The target is a PaaI family thioesterase from an Alphaproteobacteria bacterium, and the binder is a 90-residue helical miniprotein.

Target sequence: MSVFEGADFFAFATRFVEAIPHVKELGISVVTAAPGTAVIKLPYREDLIGNPDTGVLHGGVITTLIDTVCGFAAFSDVGDGFALATLDLRIDYLKPATPKLDLLAEGHTYKITKNIVFVRATAYHSDPQDPIANCVCTFMRGTKGVEFVNSASKMNSQS
Starting binder: HGFDSFEDLREFMEIFIAAIAPPEKREEIREAVNEVVYREFEEAFRARFESLGPEERMRLIFELAGILRRAIKNGEDPREVLRRFMRALQ

In silico complex, binder last:
Amino acid sequence: MSVFEGADFFAFATRFVEAIPHVKELGISVVTAAPGTAVIKLPYREDLIGNPDTGVLHGGVITTLIDTVCGFAAFSDVGDGFALATLDLRIDYLKPATPKLDLLAEGHTYKITKNIVFVRATAYHSDPQDPIANCVCTFMRGTKGVEFVNSASKMNSQS
Amino acid sequence: HGFDSFEDLREFMEIFIAAIAPPEKREEIREAVNEVVYREFEEAFRARFESLGPEERMRLIFELAGILRRAIKNGEDPREVLRRFMRALQ
């Protein structure tokens, strides 16, 4: 593998993350990326505060960050042209995020079966060994992804 | 910025090919996508893409990209794989 493949993969990861709805609005960016793994960052923003007295972030922001990194990790490791649908997302919130600090999430695909992709993630400020949250996520590998997309198209046309 | 237009899809596919395809195969892969997706099936595929909401557009594009990656990884003919995918969408 050449040195240029790392830079191209980073551009791909960045475009992937930016394509996810609401991710751009939050300012989420990619820090590092490789097949099956990534670190992404949410910059601290006062407009994302859930409690103005404490500066604590809105709870859904952490969930969004984790779901984003897990989706990329799963897609970038498997990427075999079938739909990936989240089966389960379990987050253990260990402590509140510290106000005024950026939030990081690191995701890693650790097992792939015929039908399921398993991803582990952590949210943290500076040290992944001192996490704010831990996550285990599973995705369905669709062997009939085209049928899933066709069904979704029909639902979009109904009003 | 998501996939608001068909041009966003074309941009993503170019970035994806650059990241995934071996350098010596990039032009072959690019030409296969141009021939099948952007010429042979362009009107039908564009219409399908434009009928979808944002999440469904993302999934369609990621499926297209994933099928192409599988063809590259397994040494399959990219034109054959792309045609099969496009026919299944109809």

Every structure and every verdict below is a structure prediction model's opinion of the interface; nothing here has been measured in a lab.

The first variant puts glycine in place of His1 and methionine in place of Phe12. If the binder is edited this way, it is predicted to bind the target much less strongly. In the starting design, His1 sits in the leading loop, where its backbone hydrogen-bonds to the target's Arg15 and its side chain rests on the target's Lys24. Phe12, on helix 1, lies against the target's Phe12 and Arg15. With both edits the model no longer settles on a firm placement, so there are no new contacts to read. Methionine gives up an aromatic ring beside an aromatic residue, which may matter, but the two edits can't be separated. Both are dropped.

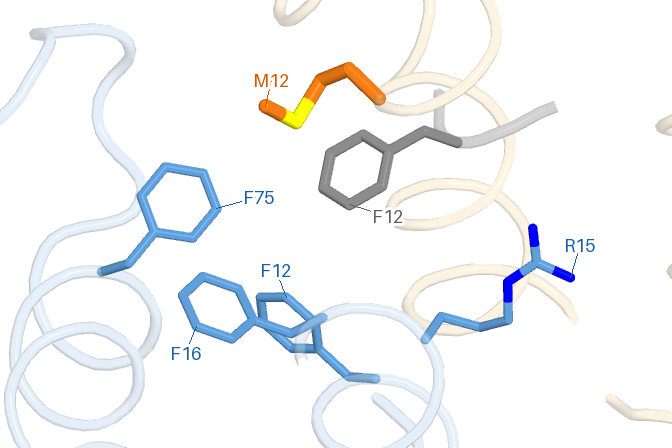
Close-up of methionine in place of the binder's Phe12, with the old side chain in gray, the new one in orange and target residues Arg15, Phe12, Phe16 and Phe75 in blue. These views use one predicted model apiece and draw its polar contacts as dashes; only those that persist from model to model count as bonds in the text.

Next, lysine in place of Leu60 and valine in place of Ala65, both on helix 3. Modelled in complex with the target, this variant is seemingly a much weaker binder. Leu60 sits against the target's Val149, while Ala65 only grazes the target's Phe75. After the edits the predicted placement is again too uncertain to give contacts. Lysine brings a positive charge to a spot where one greasy side chain met another, a likely problem, though the valine may contribute. The working design stays as it was.

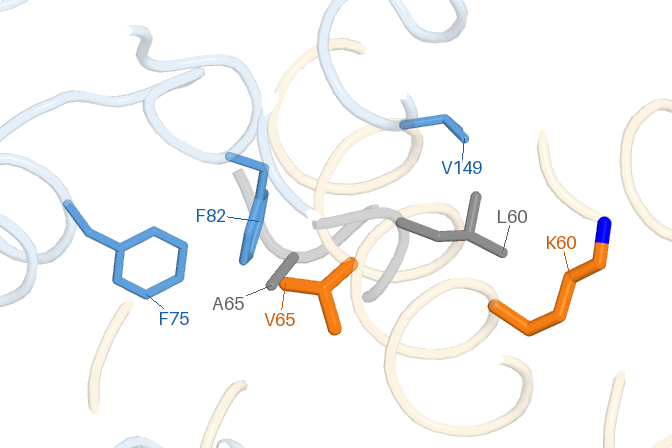
Close-up of lysine in place of Leu60 and valine in place of Ala65, with the target's Val149, Phe75 and Phe82.

Now a single edit on helix 2: leucine in place of Phe45. This variant is predicted to bind the target better, and the edit is carried forward. Oddly, residue 45 has no steady contact with the target before or after. The changes appear on helix 1, where the binder's Asp8 now forms a salt bridge with the target's Arg15 and the binder's Ala19 settles against the target's Phe9. Any influence of Leu45 must be indirect, and the contacts don't show how it works.

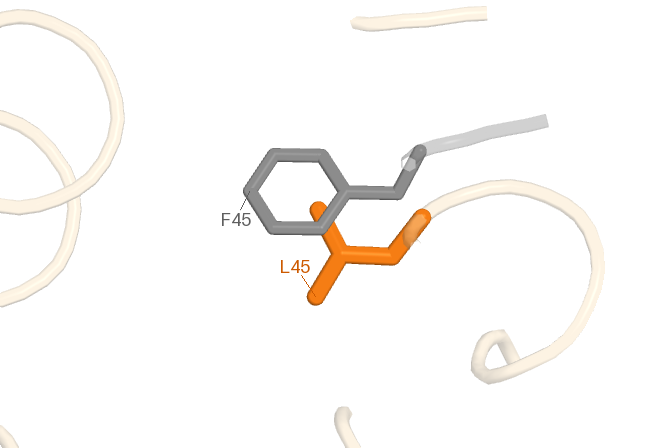
Close-up of leucine in place of Phe45, where no target residue is close enough to be drawn.

The next variant has valine in place of Phe3, in the leading loop, and aspartate in place of Ile67, on helix 3. Edited this way, the binder is expected to bind the target much less strongly. Phe3 covers the target's Arg15 and Ala19, and Ile67 rests on the target's Gly81. The edited complex has no placement the model trusts. Aspartate swaps a greasy side chain for a charged one, and valine is smaller than phenylalanine; either could hurt, and the pair doesn't say which does. Neither is kept.

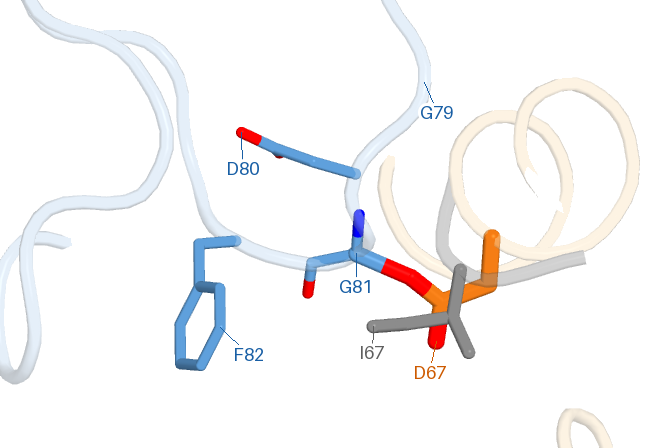
Close-up of aspartate in place of Ile67, near the target's Gly81, Phe82, Asp80 and Gly79.

Then aspartate goes in at two places, for Gly2 in the leading loop and for Met58 on helix 3. In the modelled complex, this variant is seemingly a far weaker binder. Gly2 offers a backbone hydrogen bond to the target's Arg15, and Met58 lies on the target's Ile20. Neither contact can be followed afterwards, because the predicted pose is no longer dependable. A charged side chain is a poor partner for Ile20, which is a plausible reason, but the edit at Gly2 could share the blame. The working design is unchanged.

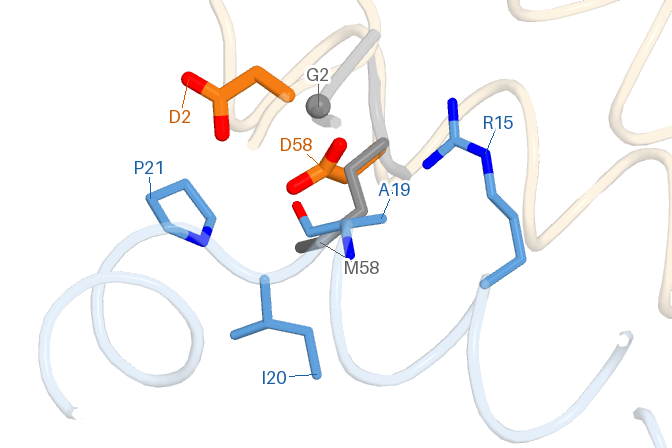
Close-up of aspartate in place of Met58 and of Gly2, with the variant laid onto the earlier design's pose and the target's Ile20, Pro21, Arg15 and Ala19 drawn.

Glycine in place of Ala19, on helix 1, is paired with valine in place of Lys73, on helix 3. This variant is predicted to bind the target about as well as the working design. Ala19 sits on the target's Asp8, Phe9 and Phe12, and glycine keeps only a light touch on all three. Lys73 has a faint contact with the target's Val78, and valine has none that lasts. Elsewhere the binder's His1, Phe3 and Asp8 lose contacts with the target's Lys24 and Arg15, while its Phe16, Ile20 and Met58 gain greasy ones with Phe75, Phe12 and Pro21. Those shifts may offset each other. Neither edit is carried forward.

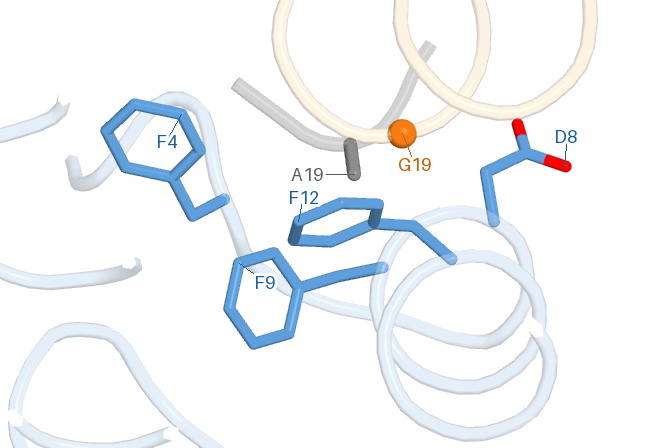
Close-up of glycine in place of Ala19, with the target's Asp8, Phe9, Phe12 and Phe4.

The same alanine changes again, this time to leucine, along with methionine in place of Glu63 on helix 3. If the binder is edited this way, the prediction is much weaker binding. Ala19 still starts against the target's Asp8, Phe9 and Phe12, and Glu63 against the target's Gly145. No reliable pose survives. Leucine is bulkier than alanine and may not fit where the helix sits close to the target, while methionine removes a charge at position 63. The two effects stay tangled, and both edits are dropped.

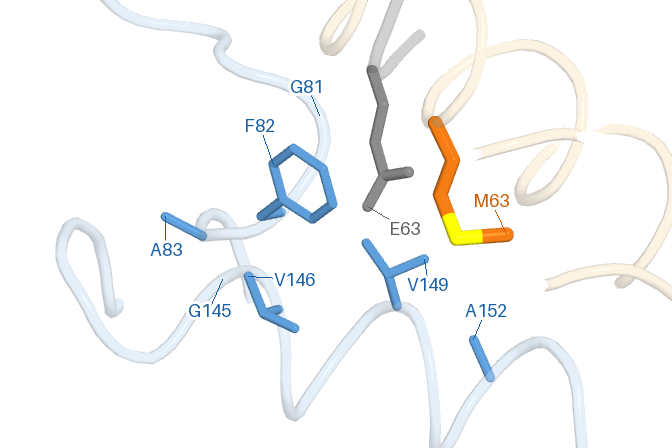
Close-up of methionine in place of Glu63, with the target's Gly145, Val146, Val149 and their neighbors.

Staying on helix 1, arginine replaces Ala18 and phenylalanine replaces Ile20. Modelled with the target, this variant is seemingly a stronger binder, and both edits are carried forward. Ala18 hardly met the target's Asp8; Arg18 lies right against it, positive beside negative. Ile20 had no steady contact; Phe20 nestles against the target's Phe9 and Phe12, aromatic on aromatic. The binder's Arg70 also picks up the target's Phe82, and His1 loses Lys24. Both new side chains suit their neighbors, but the gain belongs to the pair.

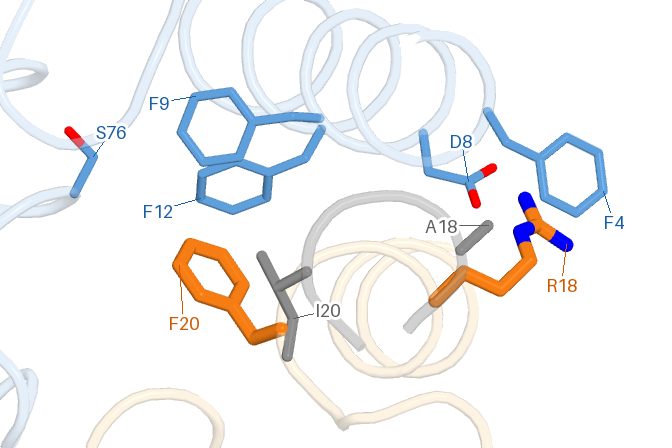
Close-up of phenylalanine in place of Ile20 and arginine in place of Ala18, with the target's Asp8, Phe9, Phe12, Ser76 and Phe4.

On helix 2, leucine in place of Arg48 makes the next variant. It is predicted to bind the target about as well. Arg48's side chain hydrogen-bonds to the backbone of the target's Val149 and also rests on that residue. Leucine makes no steady contact at all. A visible hydrogen bond therefore disappears at no predicted cost, which suggests that this one contributes little. The edit is not kept, so Arg48 remains.

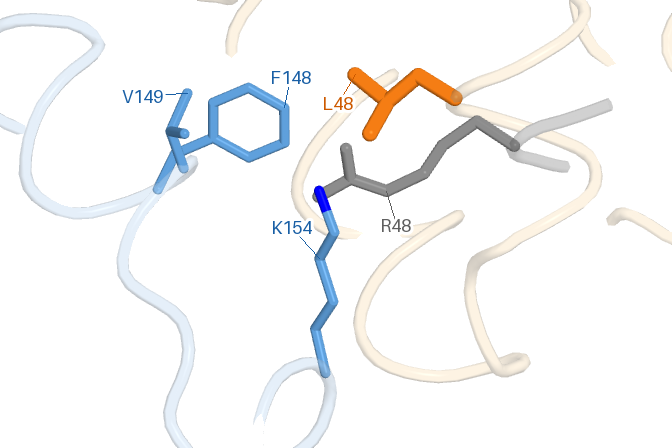
Close-up of leucine in place of Arg48, with the target's Val149, Phe148 and Lys154.

Two edits on helix 3 follow: glutamine in place of Glu56 and lysine in place of Arg70. With them, the binder is expected to bind the target just as strongly. Glu56 leans on the target's Phe148, and glutamine loses that contact. Arg70 lies on the target's Asp80 and Phe82 and shares a backbone-to-backbone hydrogen bond with Gly79; lysine keeps only Asp80. The retained positive charge beside Asp80 may be what counts there. The binder's Glu63 also regains the target's Gly145. Neither edit is carried forward.

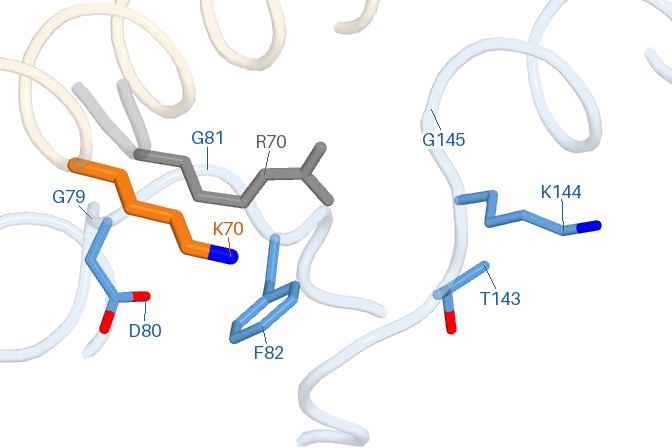
Close-up of lysine in place of Arg70, with the target's Asp80, Phe82, Gly79 and nearby loop residues.

Back on helix 1, tyrosine takes the place of Ile15. In the modelled complex, this variant is seemingly no different as a binder. Isoleucine touches the target's Ala11, Phe12 and Arg15, and tyrosine touches the same three. Around it, the binder's Phe12 trades the target's Arg15 for Phe16, Glu63 gains Gly145, Phe3 lets go of Arg15 and Arg70 lets go of Phe82. An aromatic ring seems acceptable here without adding anything. Ile15 stays in the working design.

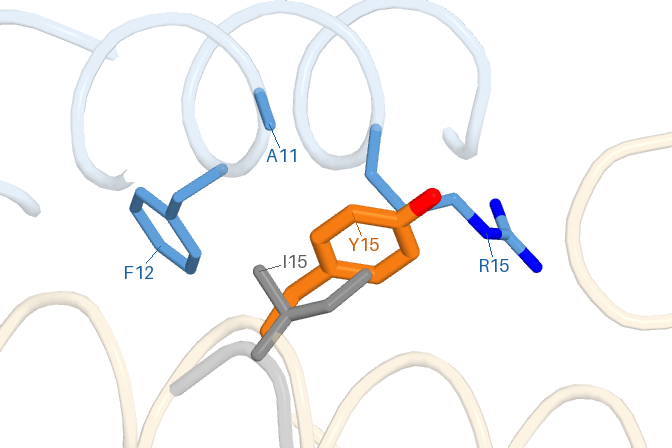
Close-up of tyrosine in place of Ile15, with the target's Ala11, Phe12 and Arg15.

One turn further along the helix, lysine replaces Phe16. This variant is predicted to bind the target far worse. Phe16 stacks its bulk against the target's Phe12, and with lysine the model has no trustworthy placement to offer. This edit stands alone, so the prediction falls squarely on it: a charged, flexible chain is probably a poor substitute for a ring among the target's aromatic residues. Phe16 is retained.

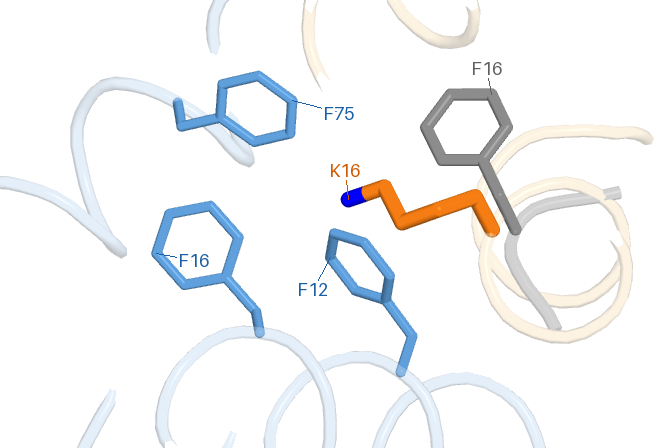
Close-up of lysine in place of Phe16, with the variant laid onto the earlier design's pose and the target's Phe12, Phe16 and Phe75 drawn.

Leucine in place of Ile15 now comes together with lysine in place of Arg69, on helix 3. Edited this way, the binder is predicted to bind the target more strongly, and both edits are carried forward. Leu15 keeps the target's Phe12 and Arg15 but gives up Ala11. Arg69's side chain hydrogen-bonds to the backbone of the target's Phe75 and Ser76 and lies on Gly79; Lys69 bonds to the backbone of Phe75 and Val78 instead. The contacts are reshuffled rather than clearly increased, so they don't explain the gain or say which edit brings it.

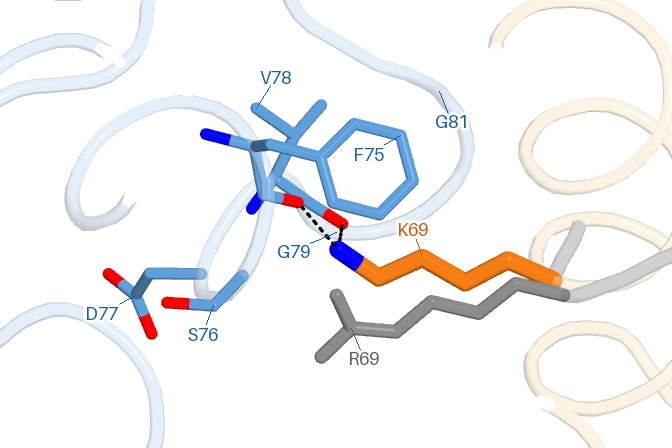
Close-up of lysine in place of Arg69, with the target's Phe75, Val78, Ser76, Gly79 and nearby residues.

Aspartate in place of Glu11, on helix 1, joins valine in place of Phe85, on helix 4. Modelled with the target, this variant is seemingly as good a binder as the working design, no better and no worse. Glu11 forms a salt bridge with the target's Arg15, which the shorter aspartate doesn't reach. Phe85 rests on the target's Gly145 and Val146, and valine makes no steady contact. The binder's Asp8 loses its own bridge to Arg15 as well, while its Arg70 gains a side-chain hydrogen bond to the backbone of Gly142. New contacts like that one may compensate. Neither edit is kept.

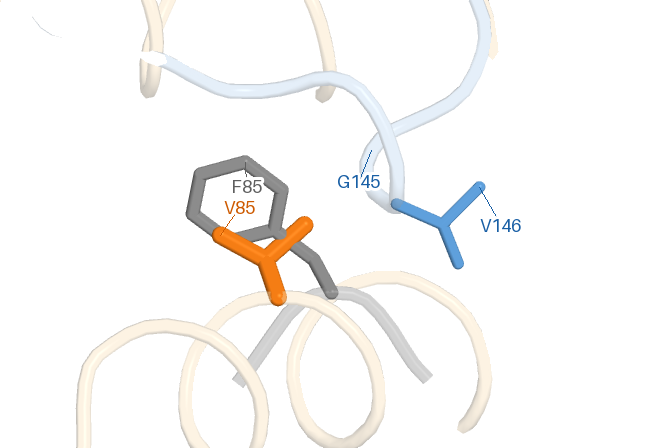
Close-up of valine in place of Phe85, with the target's Gly145 and Val146.

Two helix 1 phenylalanines change together: leucine in place of Phe12 and methionine in place of Phe20. The variant is predicted to bind the target much worse. This time the pose can be read. Phe12 sits on the target's Phe12 and Phe16; leucine keeps Phe12 but swaps Phe16 for Arg15. Phe20 covers the target's Phe9, Phe12 and Ser76; methionine keeps only Phe9. Losing two rings in an aromatic patch is a reasonable explanation, though not a way to rank the two. Both phenylalanines stay.

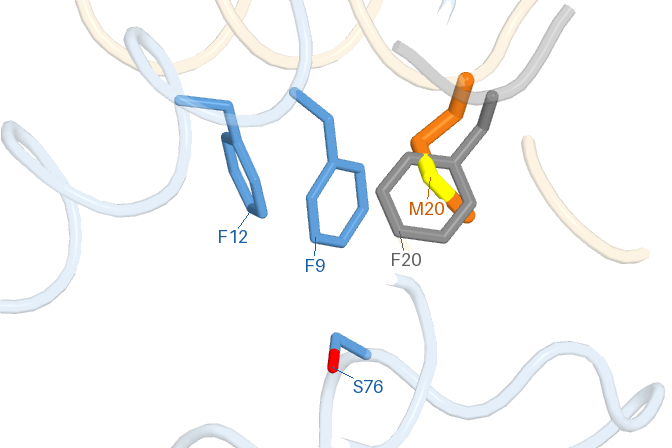
Close-up of methionine in place of Phe20, with the target's Phe9, Phe12 and Ser76.

Tyrosine in place of Ala19 is tried with arginine in place of Lys73. If the binder carries both, it is expected to bind the target much less strongly. Ala19 meets the target's Phe9 and Phe12; tyrosine, though larger, holds only Phe9, and the neighboring Phe20 loses Phe9. On helix 3, Arg73 keeps Lys73's contact with the target's Gly79 and adds Asp80 and a side-chain hydrogen bond to Gly79's backbone. With contacts improving at 73, crowding at 19 is the likelier trouble, but that remains an inference. Neither edit is carried forward.

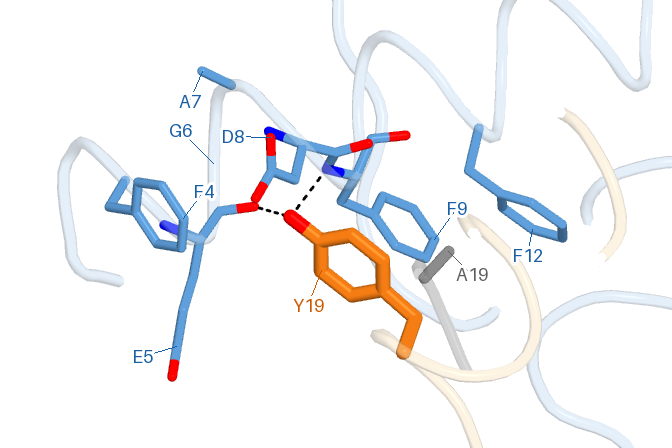
Close-up of tyrosine in place of Ala19, with the target's Phe9, Phe12, Asp8 and the residues just before them.

Position 15 comes up again, with tryptophan in place of Leu15. In the modelled complex, this variant is seemingly a far weaker binder. Leu15 lies on the target's Phe12 and Arg15, and after the edit the model can't place the partners with any assurance. As the only change, tryptophan carries the predicted loss itself. Tyrosine was tolerated here, so aromaticity alone is not the issue; the larger size of tryptophan may be. Leu15 remains.

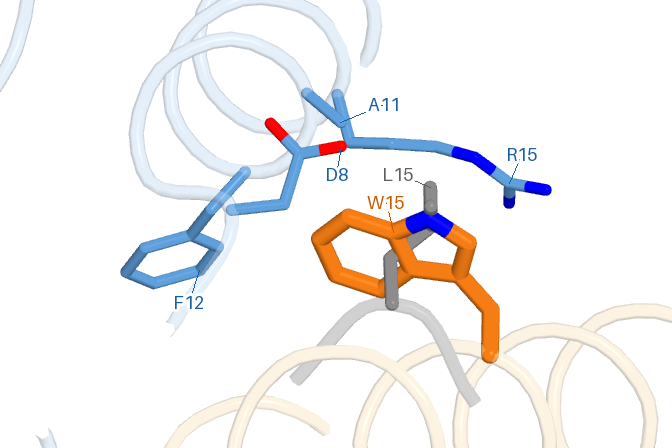
Close-up of tryptophan in place of Leu15, with the target's Phe12, Arg15, Ala11 and Asp8.

Tryptophan in place of Glu11 is combined with phenylalanine in place of Glu63. This variant is predicted to bind the target far worse. Trp11 loses the salt bridge to the target's Arg15. Glu63 reaches the target's Phe82, Leu84, Val146, Phe148 and Val149, and its side chain hydrogen-bonds to Val149's backbone; Phe63 still touches Phe82, Val149, Gly145 and Ala83 but can't make that hydrogen bond with its nonpolar side chain. Lost polar contacts may explain the drop, without showing which edit matters more. The working design keeps both glutamates.

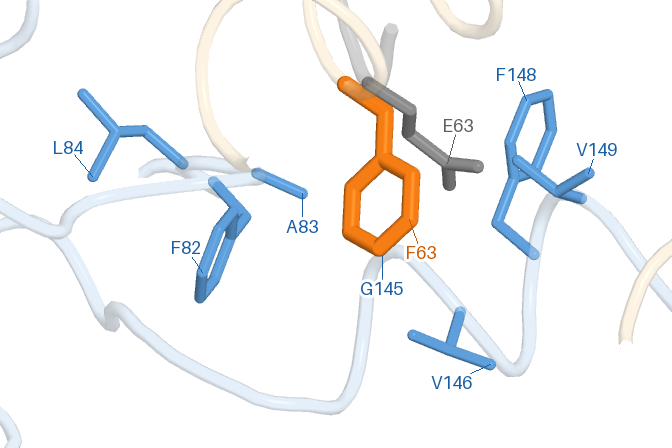
Close-up of phenylalanine in place of Glu63, with the target's Phe82, Val149, Val146, Leu84, Phe148 and neighboring residues.

That leaves the working design as the best overall by prediction, and far better than the starting one. It carries leucine at 45, arginine at 18, phenylalanine at 20, leucine at 15 and lysine at 69.

Final binder: HGFDSFEDLREFMELFIRAFAPPEKREEIREAVNEVVYREFEEALRARFESLGPEERMRLIFELAGILKRAIKNGEDPREVLRRFMRALQ

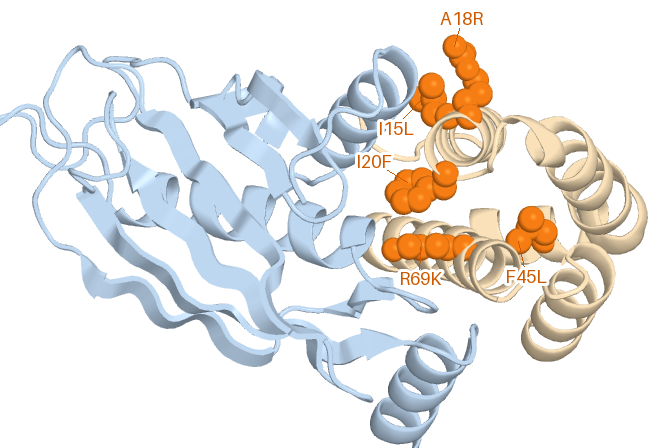
The whole final complex, with the target in pale blue, the binder in pale orange and the side chains that differ from the start shown as orange spheres.

So what does this target seem to want? Mostly, a helix 1 that matches its aromatic patch. The predictions favor phenylalanine at binder positions 12, 16 and 20, facing the target's Phe9, Phe12, Phe16 and Phe75. The case is firmest at 16, where lysine fails alone; at 12 and 20 the losing replacements came in pairs. Position 15 accepts isoleucine, leucine or tyrosine, but not tryptophan. Position 19 looks best kept small: glycine holds level in a pair, while leucine and tyrosine appear only in losing pairs.

Charge belongs at the edge of that patch. Arginine at 18 suits the target's Asp8, and acidic residues at 8 and 11 can pair with the target's Arg15, although losing those bridges is not always costly in the predictions.

On helix 3, glutamate at 63 looks worth keeping, since methionine and phenylalanine both sit in losing pairs. Leucine at 60, methionine at 58 and isoleucine at 67 face greasy or uncharged spots, and putting a charge there is a risk, again judged only from pairs. A positive side chain suits 69 and 70, with lysine or arginine both workable. Position 48 is forgiving, and so, as far as a paired edit can show, is 85.

Above all, avoid placing a charge in the greasy center or a very bulky side chain where helix 1 lies close, and don't judge an edit by its contact count alone: Leu45 helps in the predictions without touching the target at all.